A protein surface that mixes hydrocarbon with charge poses a double problem. Its nonpolar side chains are best covered closely, while its charged groups give up their water only at a cost, which a partner must repay with well-placed polar contacts. The surface here is formed by helices and loops of a response regulator from Pedobacter mucosus, and the binder is a nanobody.

The target sequence is: MKRILVLDDNEDILFVMQLLLEEEGYEVKCIYNPSEFMPLMLEFKPNLVILDIQLGTQDGRALCELLQHLEDTKEIPILMMSAKTNITVMGGYSCKAEELISKPFDIEQMARTIAYHLNK

The starting nanobody is: QVQLVESGGGLVQAGASLRLSCAASGSRLLIRLLDMGWYRQAPGKQRELVAAINNGDGSTNYADSVKGRFTISRDRAKNMVYLQMNSLKPEDTAVYYCNFGISTPYYSYNSWGQGTQVTVSS

Residues are numbered sequentially along each chain, not by an antibody scheme. All structures and binding outcomes described here are predicted by computation, and none is measured. Each mutant carries one replacement in the nanobody and is compared with the template, the best design so far. The first template is the starting sequence, which has no reliably modelled position on the target.

Replacing Tyr109 with Arg, in CDR3, is predicted to impair binding. A neutral aromatic ring gives way to a flexible, positively charged side chain. Neither version docks with confidence, so no particular contact can be blamed.

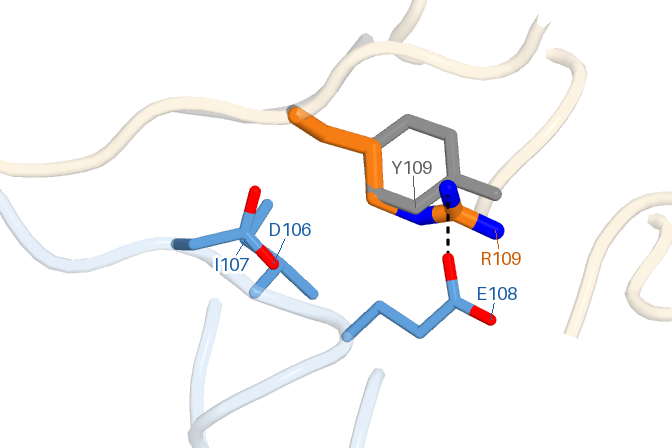
Tyr109 to Arg beside target Asp106, Ile107 and Glu108, with the old side chain gray, the new one orange and target residues blue. Throughout, dashed lines are the polar contacts of just the one model drawn; the text follows the consensus of the predictions, so the two can differ.

With Tyr107 to Lys, also in CDR3, predicted affinity falls. Lysine offers a slender chain and a charged tip where tyrosine has a broad face, but the complex is too uncertain to show which difference matters.

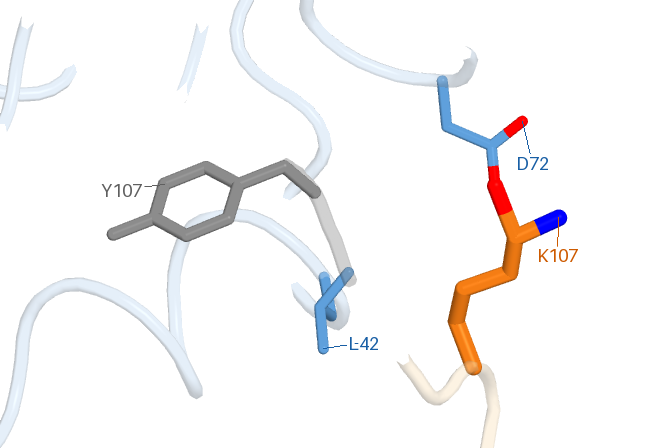
Tyr107 to Lys with target Leu42 and Asp72, the old binder superimposed on the new pose.

Changing Tyr107 to Ile is likewise expected to reduce affinity. The binding mode remains unresolved, though the result hints that hydrophobic character alone cannot stand in for the ring.

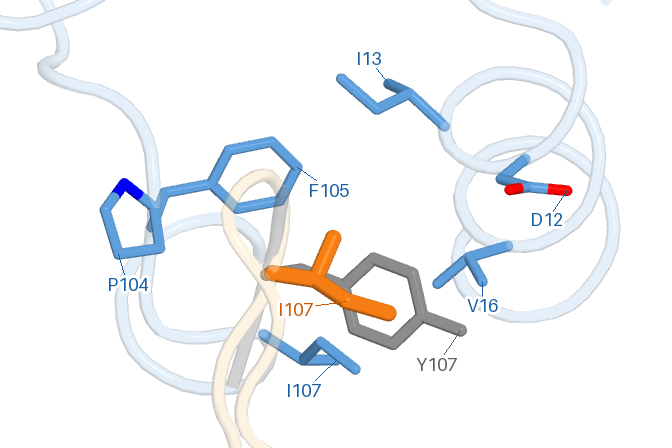
Tyr107 to Ile with target Asp12, Ile13, Val16, Pro104, Phe105 and Ile107.

In CDR1, Ser27 to Asp decreases predicted affinity. An added carboxylate could be unwelcome on a target rich in acidic residues, but without a dependable pose this is only a conjecture.

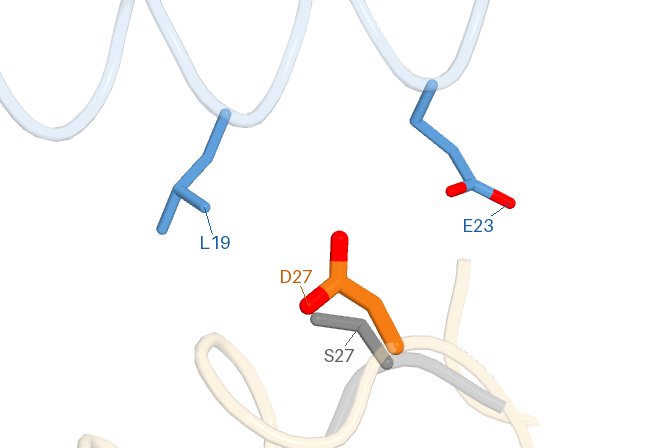
Ser27 to Asp with target Leu19 and Glu23, the old binder superimposed on the new pose.

Tyr109 to His leaves predicted affinity about the same. The smaller ring is still flat and partly polar, and the nanobody still finds no definite seat on the target.

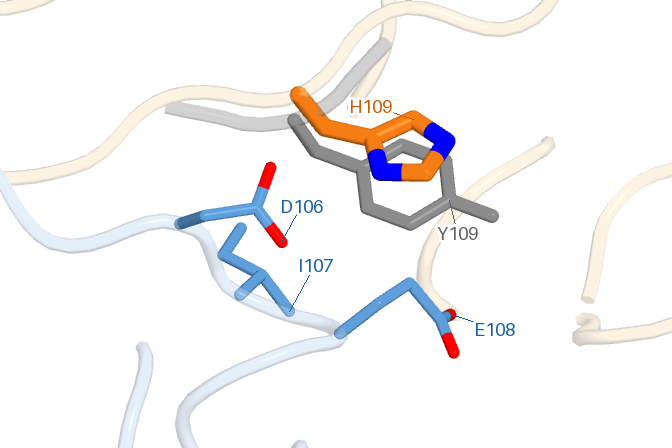
Tyr109 to His near target Asp106, Ile107 and Glu108.

When Arg28 in CDR1 becomes Lys, predicted binding is essentially unchanged. The replacement conserves the positive charge, and neither residue can be assigned a partner with any confidence.

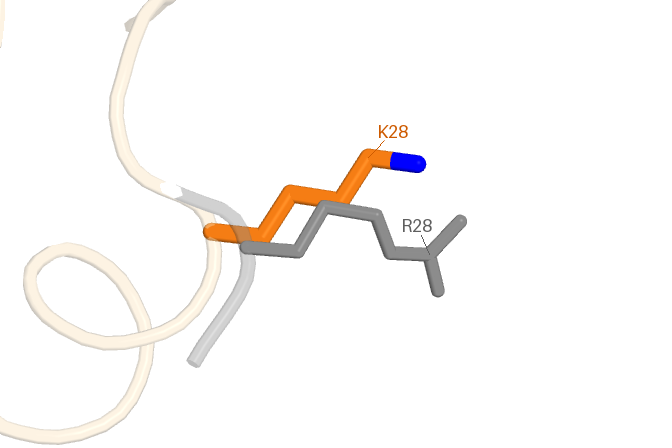
Arg28 to Lys, with no target residue close enough to be drawn.

The CDR3 mutant Tyr106 to Trp is predicted to bind more weakly. The indole is bulkier than the phenol and places its hydrogen-bond donor differently. With both poses in doubt, contacts offer no explanation.

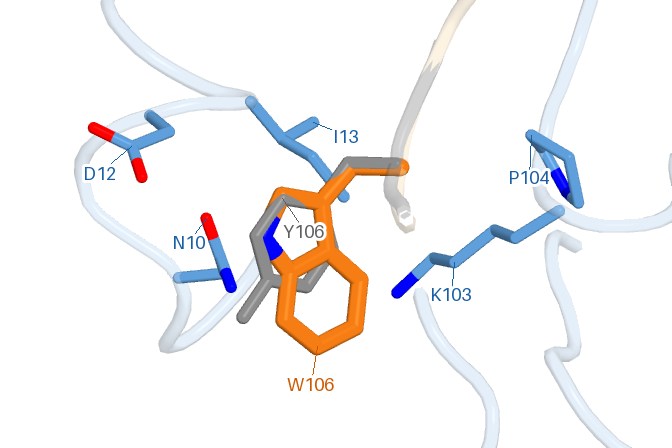
Tyr106 to Trp with target Asn10, Asp12, Ile13, Lys103 and Pro104.

Tyr109 to Leu is predicted to improve binding. The model now settles into a credible complex, in which Leu109 rests against target Ile107 and Glu108. A branched aliphatic group plausibly fits beside the isoleucine and the hydrocarbon stem of the glutamate better than a polar ring or a long cation does. This mutant becomes the template.

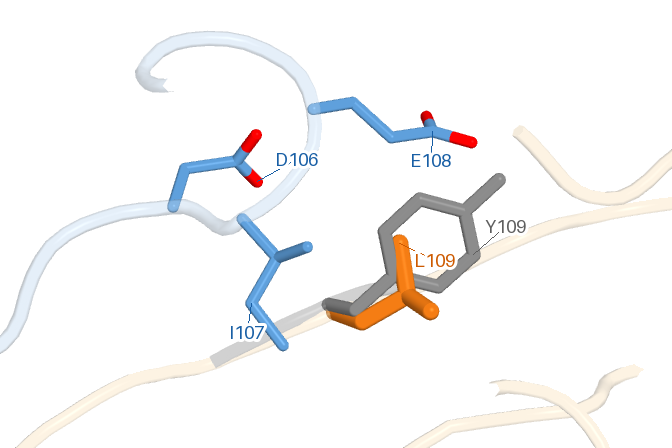
Tyr109 to Leu alongside target Asp106, Ile107 and Glu108.

On this template, Tyr107 to Leu brings a steep fall in predicted affinity. The nanobody's Tyr107 lies against target Val16, Phe105 and Ile107, a nonpolar patch that joins helix and loop residues. With leucine there, the defined pose is lost. Leucine is hydrophobic but shorter and not flat, so it probably cannot span the patch as the ring does.

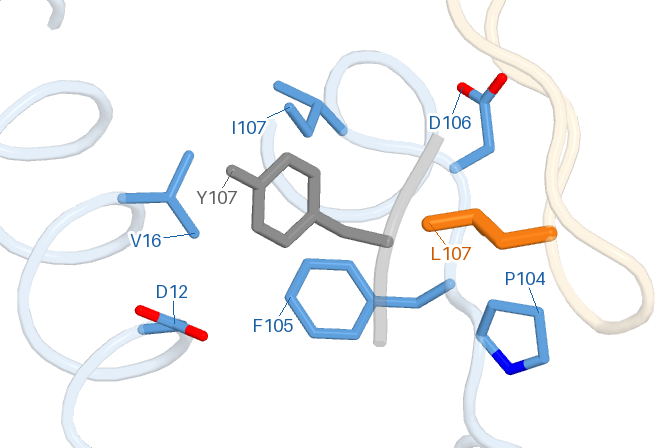
Tyr107 to Leu, superimposed on the earlier pose, with target Asp12, Val16, Pro104, Phe105, Asp106 and Ile107.

Tyr107 to Ser is expected to reduce affinity greatly. Serine keeps a hydroxyl but has almost no surface to lay against target Val16, Phe105 and Ile107, and again no reliable complex forms in the model. A hydroxyl without the ring beneath it appears to be of little use here.

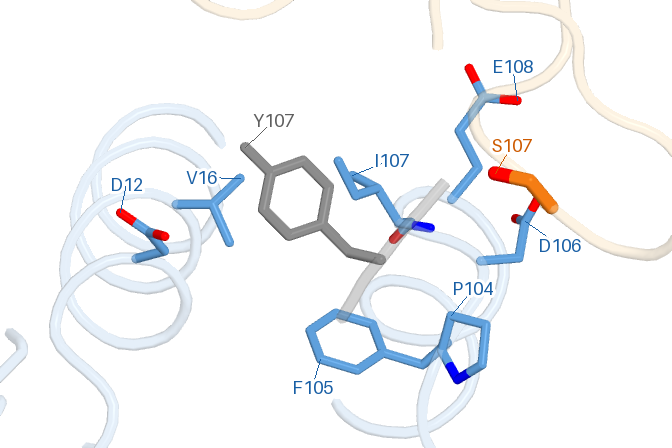
Tyr107 to Ser, superimposed on the earlier pose, with target Asp12, Val16 and Pro104 through Glu108.

Predicted affinity decreases when Asn110 in CDR3 is replaced by Asp. The asparagine has no persistent contact with the target, yet the mutant's placement becomes uncertain, so direct contacts do not account for the result. Repulsion from the acidic surface is one possibility, and a change in the loop's conformation is another.

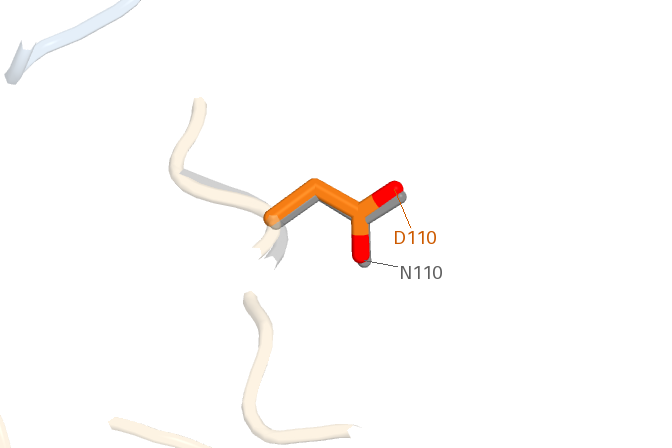
Asn110 to Asp, with no target residue near enough to be shown.

For Ser27 to Arg, predicted affinity rises sharply. Serine only grazes target Glu23, whereas arginine lies against it and forms salt bridges with Glu23, Glu24 and Glu108. Its long chain and broad guanidinium group seem well suited to this cluster of carboxylates, which would also explain the earlier result with aspartate.

The rest of CDR1 engages more closely too. The backbones of nanobody Arg28 and Leu29 gain hydrogen bonds to target Glu23, and Leu30 meets target Leu20, although the backbone of nanobody Val2 loses its hydrogen bond to Glu108. Arg27 joins Leu109 in the template.

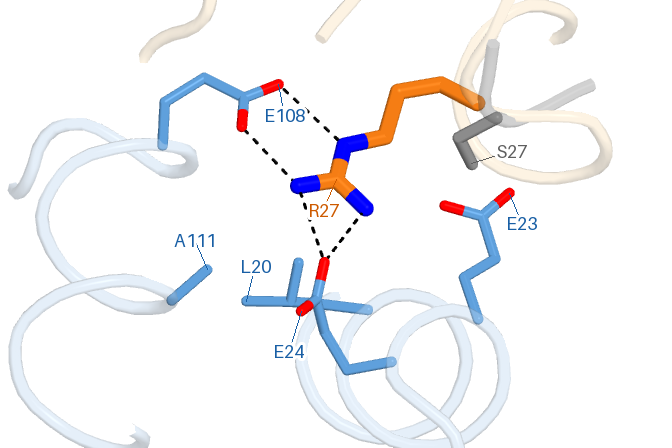
Ser27 to Arg with target Leu20, Glu23, Glu24, Glu108 and Ala111.

Leu29 to Arg, in CDR1, is expected to enhance affinity. The leucine touches target Leu19 and Glu23, and its backbone hydrogen-bonds to Glu23. Arginine retains the Leu19 contact and the backbone bond, and adds a salt bridge to Glu22. Its methylene groups can apparently do part of leucine's job while its tip reaches another acid.

That gain seems to outweigh the loss of packing against Glu23, by both this residue and Arg27, and of the contact between nanobody Leu33 and target Leu19. Arg29 is carried forward in the template.

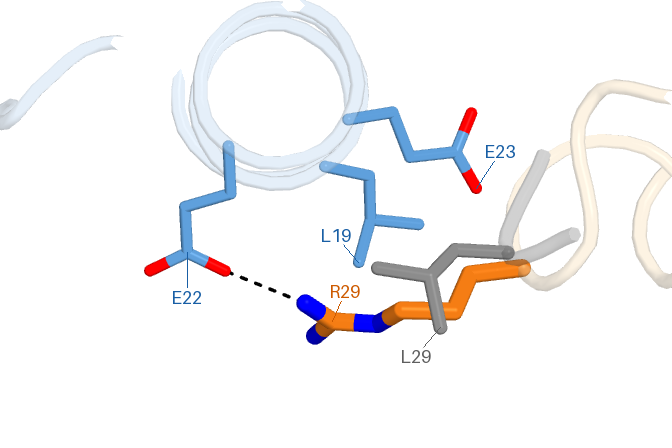
Leu29 to Arg with target Leu19, Glu22 and Glu23.

Shortening Leu30 to Val, in CDR1, is predicted to impair binding. Leu30 nestles among target Leu19, Leu20, Glu23 and Ile107. Valine keeps the backbone hydrogen bond to Glu23 and still touches the leucines, but no longer packs against Glu23 or Ile107. Elsewhere, nanobody Arg27 gains contact with Leu20 while Leu33 leaves target Phe15. The likely fault is reach, with valine too short to fill the space between the target's helices.

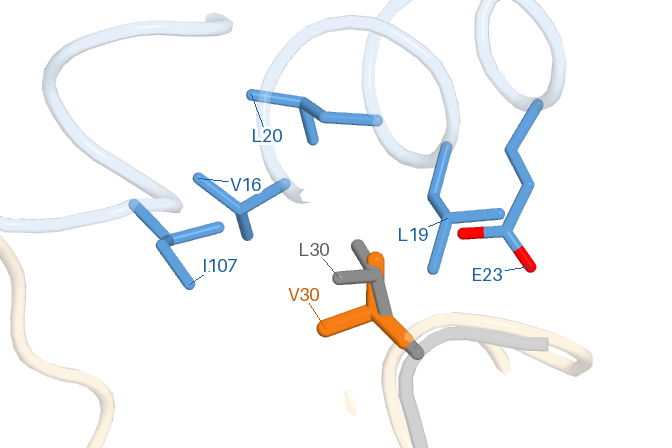
Leu30 to Val with target Val16, Leu19, Leu20, Glu23 and Ile107.

Arg27 to Lys produces a large decrease in predicted affinity. Of the salt bridges to target Glu23, Glu24 and Glu108, lysine keeps only that to Glu24. It rests against Glu23, while nanobody Leu30 loses its packing on that residue. Since the charge is unchanged, geometry is the probable cause: a guanidinium group donates hydrogen bonds across a wide plane, and the compact ammonium group at the end of a shorter chain cannot serve such scattered acids at once.

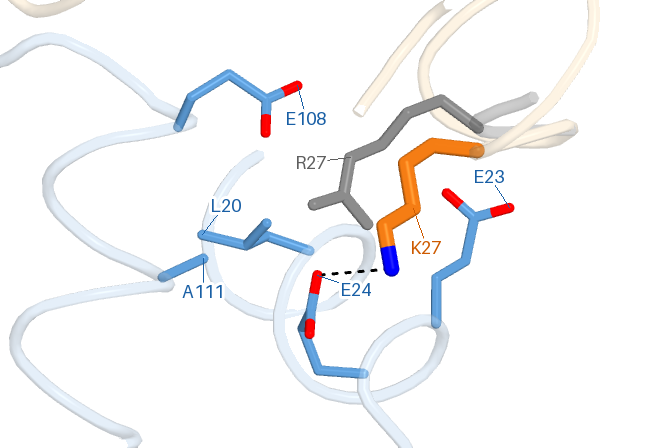
Arg27 to Lys with target Leu20, Glu23, Glu24, Glu108 and Ala111.

Tyr106 to Phe makes no appreciable difference to predicted affinity. Removing the hydroxyl removes a hydrogen bond to target Asn10, but the ring still lies on Asn10 and Ile13, and the backbone still pairs with that of Phe105. The lost bond is evidently worth little in the model, perhaps because water serves as well. The template keeps Tyr106.

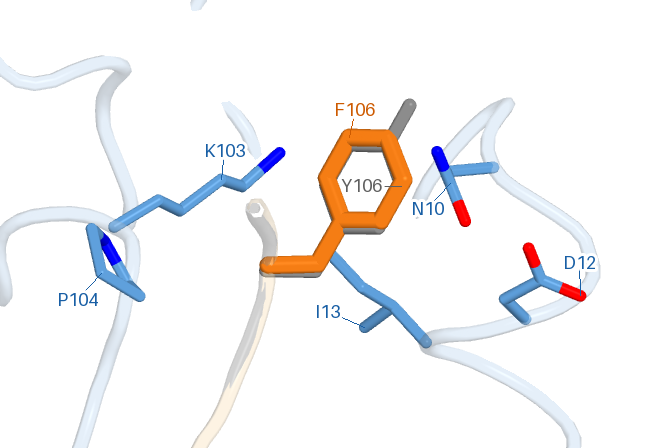
Tyr106 to Phe with target Asn10, Asp12, Ile13, Lys103 and Pro104.

With Leu30 to His, predicted affinity falls severely. Leucine's contacts with target Leu19, Leu20, Glu23 and Ile107 give way to a complex that cannot be modelled with confidence. A rigid, polar imidazole is probably a poor match for this largely aliphatic space, where its nitrogens would shed water and find few partners.

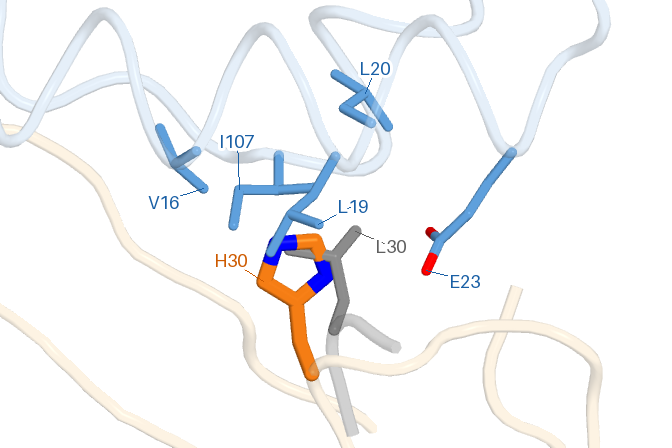
Leu30 to His with target Val16, Leu19, Leu20, Glu23 and Ile107.

Tyr107 to Arg is predicted to impair binding markedly. The side chain gives up its packing on target Val16, Phe105 and Ile107 and touches Pro104 instead, while its backbone hydrogen-bonds to the backbones of Phe105 and Ile107. The disturbance spreads: nanobody Arg29 and Leu30 lose their backbone bonds to Glu23, and Tyr106 loses its bond to Asn10.

New contacts of nanobody Arg27 with Glu108, Leu33 with Leu19 and Pro105 with Ile13 do not compensate. The tyrosine ring thus appears to hold both loops in register, and even on an acidic target a cation is a poor substitute over a nonpolar patch.

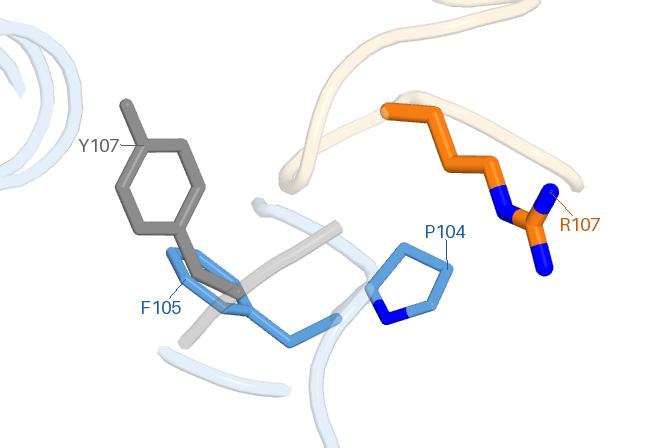
Tyr107 to Arg with target Pro104 and Phe105, the old binder superimposed on the new pose.

The best design combines Tyr109 to Leu, Ser27 to Arg and Leu29 to Arg. It is predicted to bind far better than the starting nanobody, and its interface is modelled with confidence.

Its sequence is: QVQLVESGGGLVQAGASLRLSCAASGRRRLIRLLDMGWYRQAPGKQRELVAAINNGDGSTNYADSVKGRFTISRDRAKNMVYLQMNSLKPEDTAVYYCNFGISTPYYSLNSWGQGTQVTVSS

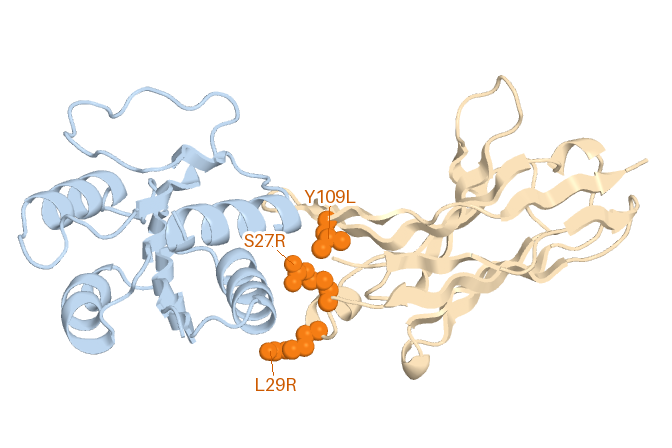
The final complex, with the target pale blue, the nanobody pale orange and the side chains that differ from the start as orange spheres.

On this target, the predictions favor a binder that covers a nonpolar center and meets the acidic rim with arginine. At the center, they call for the aromatic ring of nanobody Tyr107 over target Val16, Phe105 and Ile107, and for leucines at position 30, against Leu19, Leu20 and Ile107, and at position 109, against Ile107. Position 106 accepts tyrosine or phenylalanine on target Asn10 and Ile13. At the rim, they favor Arg27 among target Glu23, Glu24 and Glu108, and Arg29 reaching across Leu19 to Glu22.

The modelled interface also rests on backbone hydrogen bonds, from nanobody residues 29 and 30 to target Glu23, from 106 to Phe105, and from Ser108 to Phe105 and Ile107. Nanobody Leu33 on target Phe15 and Gln1 on Glu108 add contacts whose worth is not tested directly.

The predictions disfavor aliphatic, small or charged residues at nanobody position 107, a shorter or polar side chain at 30, lysine in place of Arg27, and aspartate at 110. Less certainly, because the poses are unresolved, they also disfavor aspartate at 27, tryptophan at 106 and arginine at 109. Positive charge is expected to help where it reaches the target's carboxylates with suitable geometry and leaves the nonpolar center well covered.